# Shaping a minibinder against 7,8-dihydroneopterin aldolase

The starting design is a 68-residue helical minibinder aimed at 7,8-dihydroneopterin aldolase from Balneolaceae. Every structure and binding outcome here is a computer prediction, with nothing measured.

Target: METLTLKSIRLKGYHGYYEEEREQGNDFEVDIIFSADLRKAGETDQLEDTIDYQEVLAIIKKVMNGPSLNLIETLAKRIGDQLFEQFSAVSSLKVSVRKLQPPLDVETAYSEITMRWQR

Starting binder: NSEERAAIEKEIRRVVIAIQILERALKRIDNASPEEANSPEAREKRARIRAKIAELQAELEYLKRLLQ

The binder sits on the target by its first helix. Its I17, A18, I21, L22 and A25 cover a patch formed by the target's Y18, helical E20, E21 and Q24, and loop residue P103. Binder R24 and R28 add hydrogen bonds alongside. Each step edits the incumbent, the best design so far.

## Step 1: L22Y/R24K

Binder L22 rests on target E20, while R24 hydrogen-bonds to target N26 and the Q101 backbone. The edited pair is a predicted improvement and becomes the incumbent.

Y22 spans target E20 and Q24 and hydrogen-bonds to E23. K24 keeps arginine's partners and adds the target's L100 backbone. Binder R14 also settles against target Y18 and forms a salt bridge with E20. Both edits plausibly contribute.

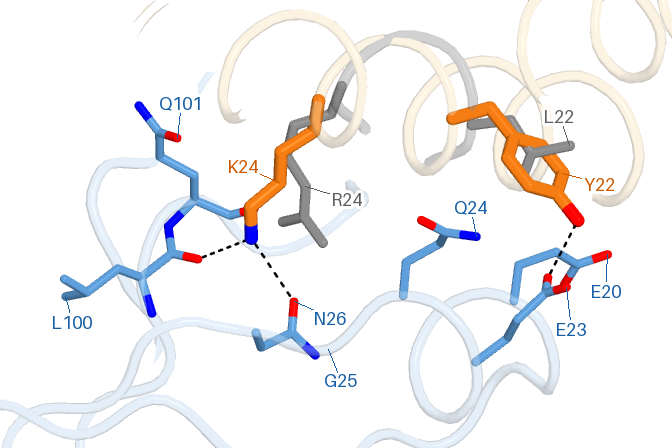
L22Y/R24K near target E23, N26, L100 and Q101, with old side chains gray, new ones orange and target residues blue. Throughout, dashed lines are the polar contacts of just the one model drawn; some don't hold up in repeat predictions, and the text doesn't count them.

## Step 2: K27R/K45R

Binder K27 has no steady contact, and K45, on helix 3, grazes target Q24. The variant is expected to gain affinity, so both edits stay.

R45 hydrogen-bonds to target Q24, R27 brushes Q101, and binder R28 now lies against target N26. Arginine's longer reach may be what helps.

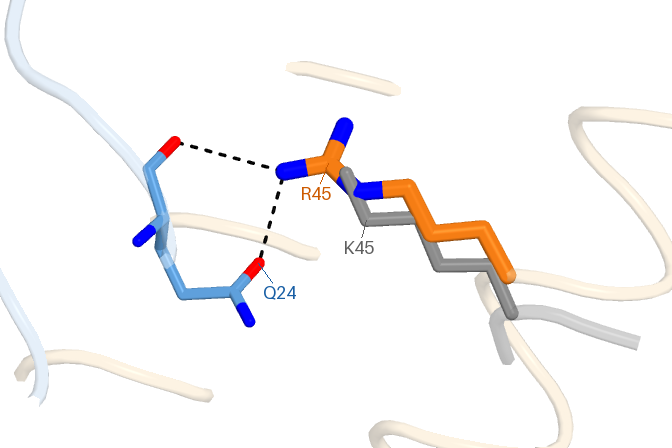
K45R beside target Q24.

## Step 3: Q20M/E59I

Binder Q20 skims target P103, L104 and D105, while E59 on helix 3 makes no lasting contact. After these edits, the modelled hold is tighter, and both carry forward.

M20 packs against target P103 and L104, a nonpolar surface that should suit methionine. I59 stays off the target, though an indirect contribution is possible.

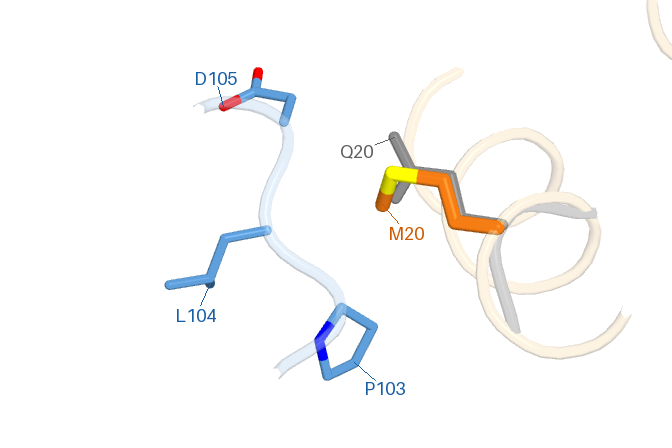
Q20M beside target P103, L104 and D105.

## Step 4: R45G/I49S

On binder helix 3, R45 hydrogen-bonds to target Q24's side chain and backbone, and I49 grazes the same residue. The prediction is a large regression.

G45 loses those bonds, S49 remains marginal, and binder R28 leaves target N26 and nears the positively charged K12. Glycine and serine may also destabilize the helix.

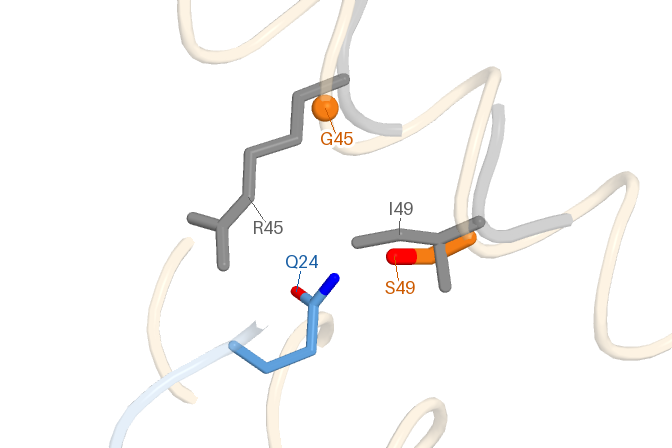
R45G/I49S beside target Q24.

## Step 5: Y22N/K24V

Binder Y22 touches target E20, E23 and Q24, while K24 bonds to N26, L100 and Q101. This variant is predicted to lose a great deal of affinity.

N22 only hydrogen-bonds to target Q24, and V24 only packs against Q101. Binder R28 takes over bonds to target N26 and L100, but R14 loses its partners. The shorter side chains seem unable to preserve the arrangement.

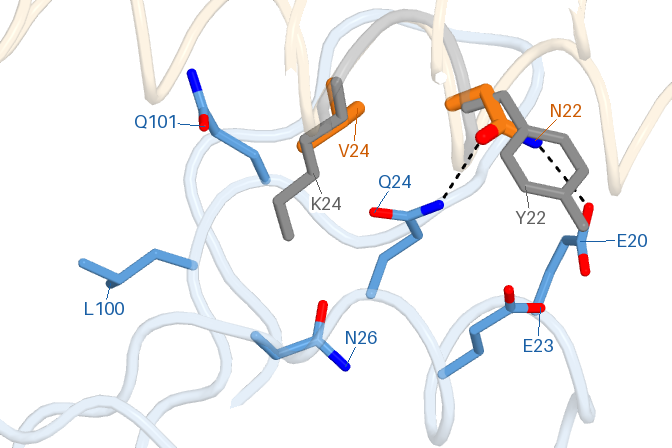
Y22N/K24V near target E20, Q24, N26 and Q101.

## Step 6: R14L/I21Y

Binder R14 engages target Y18 and E20, and I21 nestles among Y18, E20, E21 and P103. With these edits, the computed hold is far looser.

No reliable bound arrangement emerges. Leucine cannot form the salt bridge, and tyrosine may be too bulky for this central site, but both explanations are conjecture.

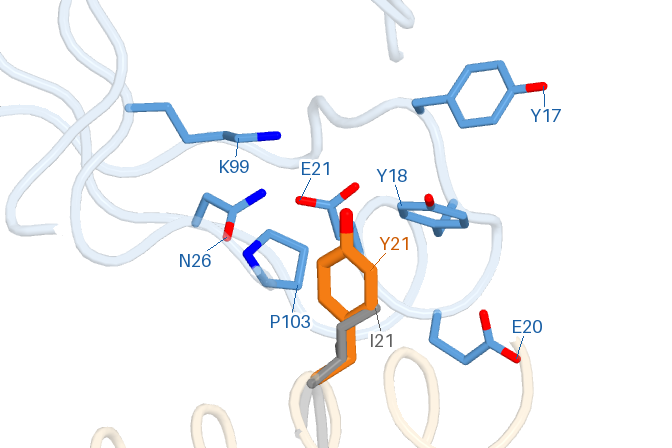
I21Y laid onto the incumbent's pose, among target Y18, E20, E21 and P103.

## Step 7: I21V/Y22Q

Binder I21 fills the center of the patch, beside Y22 and its bond to target E23. The result is a steep predicted regression.

V21 picks up target Q24 but loses Y18, as does binder R14. Q22 merely hydrogen-bonds to target Q24. Reduced packing at both positions is a likely cause.

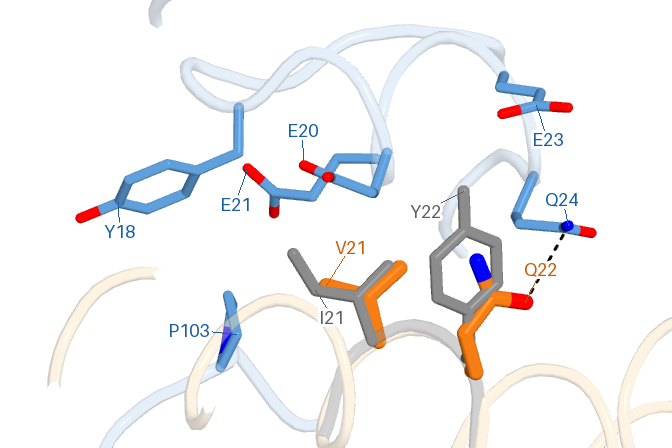
I21V/Y22Q near target Y18, E20, E23 and Q24.

## Step 8: I17V/R28A

Binder I17 leans on target Y18. R28 bonds to the target's Q24 and G25 backbone, lies against N26 and forms a salt bridge with D27. The variant is expected to lose affinity.

V17 keeps target Y18 and adds P103, whereas A28 has no steady partner, making the missing arginine the likelier cause.

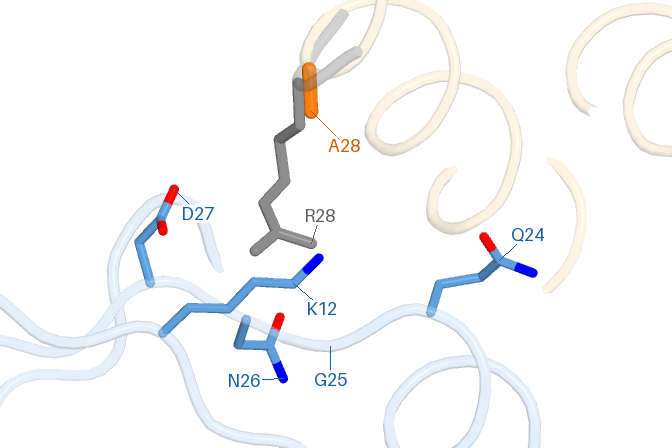
R28A beside target Q24, G25, N26 and D27.

## Step 9: R14K/R28E

Binder R14 and R28 pair with target E20 and D27, respectively. After the edits, the modelled grip is looser.

K14 keeps its charge yet finds no steady contact, suggesting that arginine's shape matters. E28 puts a negative charge near target D27, probably turning attraction into repulsion.

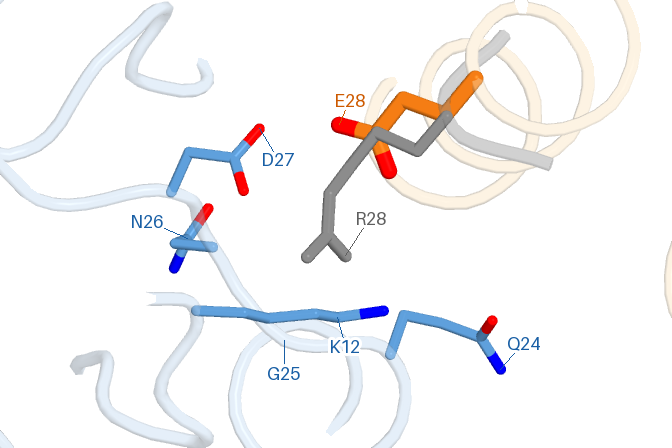
R28E near target K12 and D27.

## Step 10: Y22D/A25N

Binder Y22 covers target E20 and Q24, and little A25 also fits against Q24. Predicted binding falls sharply.

The complex has no trustworthy pose to inspect. Aspartate may be repelled by target E20 and E23, and asparagine may crowd alanine's spot.

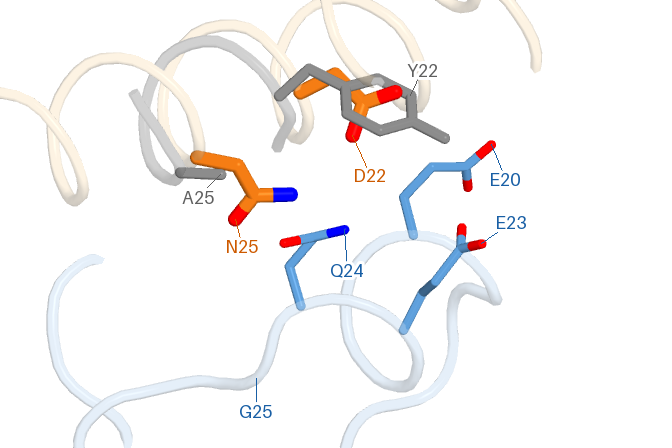
Y22D/A25N near target E20, E23, Q24 and G25.

## Step 11: R14Y/Y22F

Binder R14 supplies a salt bridge to target E20, and Y22 a hydrogen bond to E23. This variant should lose affinity, according to the prediction.

F22 preserves the packing but lacks the hydroxyl to bond with target E23. Y14 hydrogen-bonds to target E20 but gives up the salt bridge and Y18. Either loss could matter.

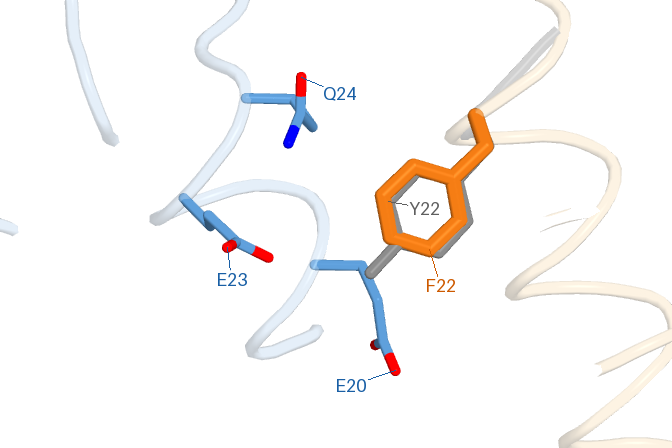
Y22F beside target E20, E23 and Q24.

## Step 12: I17L/R45E

Binder I17 contacts target Y18, while R45 grips Q24. Once edited, the binder holds on more loosely in the model.

L17 still meets target Y18, though binder I21 no longer does, and E45 scarcely reaches target Q24. Lost hydrogen bonds and shifted packing may share the blame.

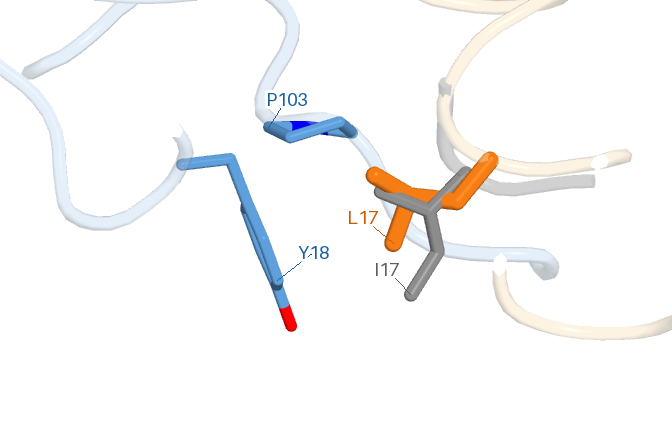
I17L beside target Y18 and P103.

## Step 13: M20L/A25Q

Binder M20 lies on target P103 and L104, and A25 on Q24. The pair is a major computed regression.

L20 trades the nonpolar patch for target D105. Q25 adds a bond to the target's G25 backbone, but binder R28 loses its hold on target Q24 and N26. Leucine may fit poorly, and glutamine may displace the arginine.

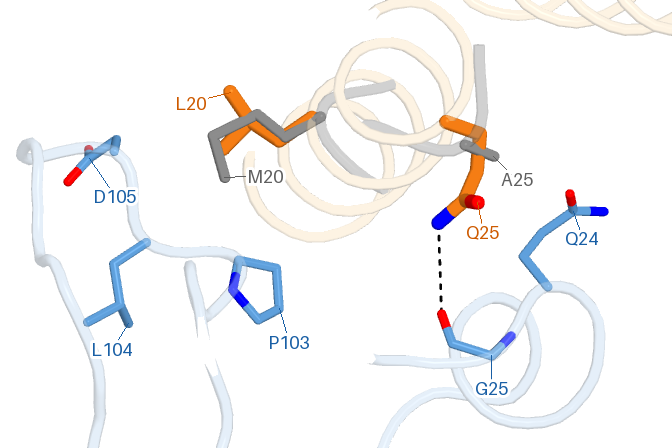
M20L/A25Q near target Q24, G25, P103, L104 and D105.

## Step 14: A18S/I49T

Binder A18 sits against target E20, and I49 lightly touches Q24. The variant is predicted to lose affinity.

S18 gains a hydrogen bond to target E20, but T49 loses contact and binder R45 drops its bond to the Q24 side chain. Perhaps I49 helps position R45.

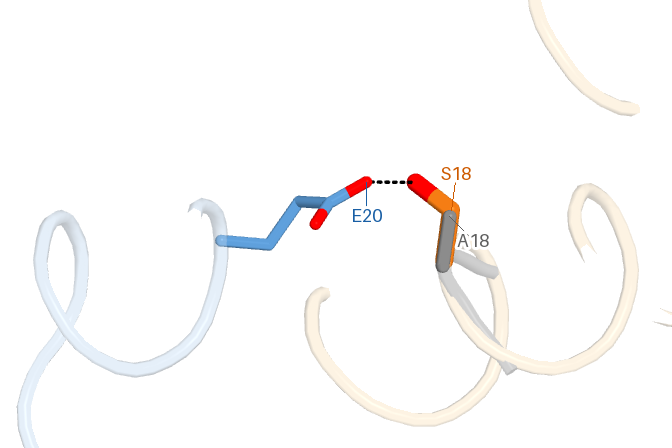
A18S beside target E20.

## Step 15: R14Q/R27I

Binder R14 meets target Y18 and E20, while R27 only brushes Q101. After these edits, the expected hold is much looser.

Neither new residue makes steady contact. Losing the salt bridge and positive charge near an acidic surface probably hurts, though the contacts don't fully explain so large a drop.

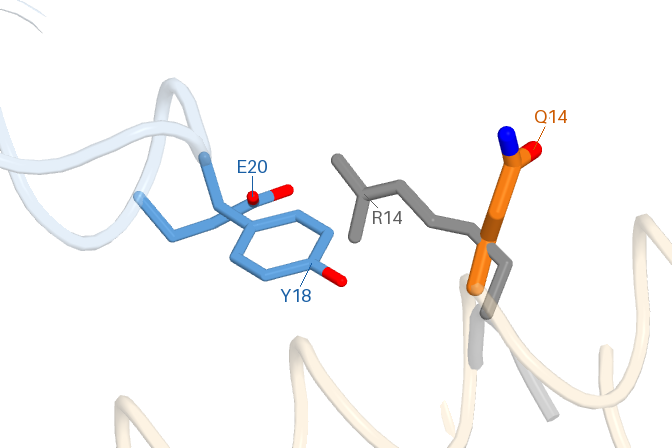
R14Q beside target Y18 and E20.

## Step 16: A18S/R28K

Binder A18 touches target E20, and R28 spans Q24 through D27. This is a predicted regression.

S18 both packs against and bonds to target E20. K28 retains the salt bridge to target D27 but loses the backbone bonds and N26, hinting that charge alone cannot replace arginine's broad, hydrogen-bonding tip.

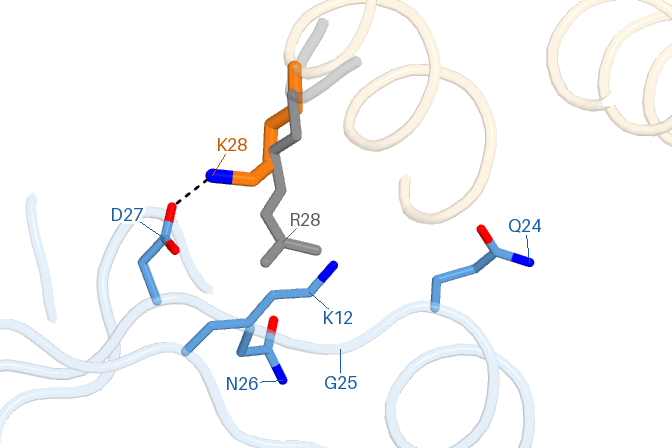
R28K beside target Q24, G25, N26 and D27.

## Step 17: K24N/R28Q

Binder K24 links target N26, L100 and Q101, while R28 binds along Q24 to D27. The variant is computed to lose affinity.

N24 keeps only the bond to the target's Q101 backbone, and Q28 simply rests on D27. These shorter, neutral amides apparently cannot sustain the polar network.

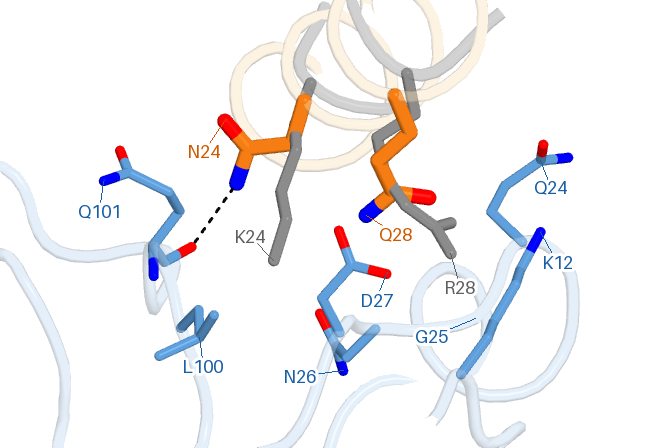
K24N/R28Q near target N26, D27, L100 and Q101.

## Step 18: Y22L/K24R

These edits restore the starting residues, replacing binder Y22, bonded to target E23, and K24, bonded to N26, L100 and Q101. The modelled hold becomes far looser.

L22 cannot bond to target E23. R24 swaps the target's L100 backbone for G25, while binder R28 loses target Q24 and N26. The arginines may compete, though the two edits' effects cannot be separated.

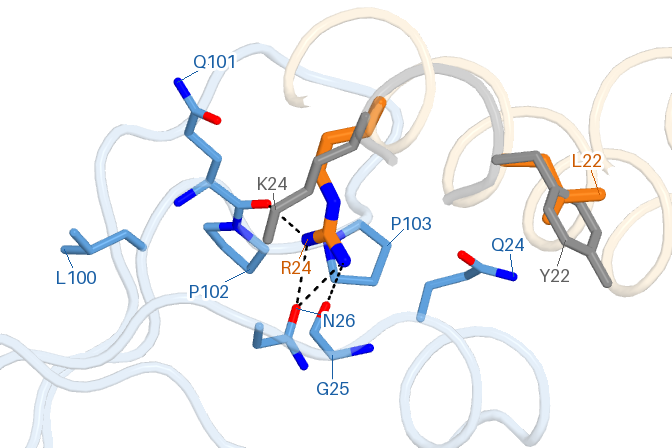
Y22L/K24R near target Q24, G25, N26, L100 and Q101.

## What this target wants

The best design comes from step 3 and carries Q20M/L22Y/R24K/K27R/K45R/E59I. It is predicted to bind far better than the start, with a confidently modelled interface.

Final binder: NSEERAAIEKEIRRVVIAIMIYEKALRRIDNASPEEANSPEARERRARIRAKIAELQAILEYLKRLLQ

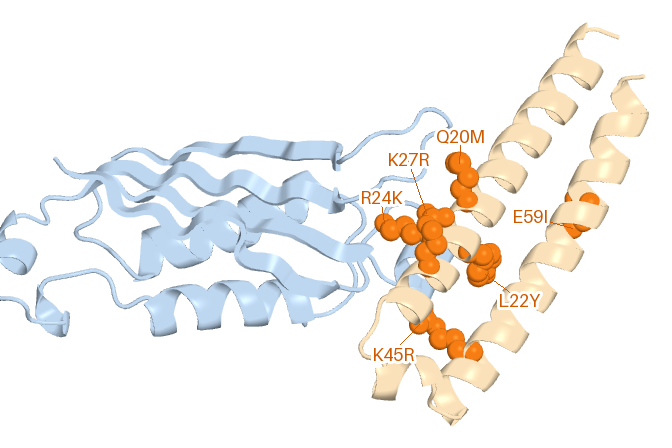
The final complex, with the target pale blue, the binder pale orange and side chains that differ from the start as orange spheres.

Because the edits came in pairs, preferences at single positions are inferences. The predictions favor a nonpolar center on binder helix 1: I17 and I21 against target Y18, flexible M20 on target P103 and L104, and small alanines at 18 and 25. Binder position 22 appears to want tyrosine, whose ring packs while its hydroxyl reaches target E23.

Around that center, they favor long, positive side chains: binder R14 for target Y18 and E20, K24 for target N26 and the L100 and Q101 backbone, R28 for target Q24 through D27, and R45 for target Q24. They argue against acidic residues at binder positions 22, 28 and 45, resizing I21, enlarging A25, and treating lysine and arginine as interchangeable.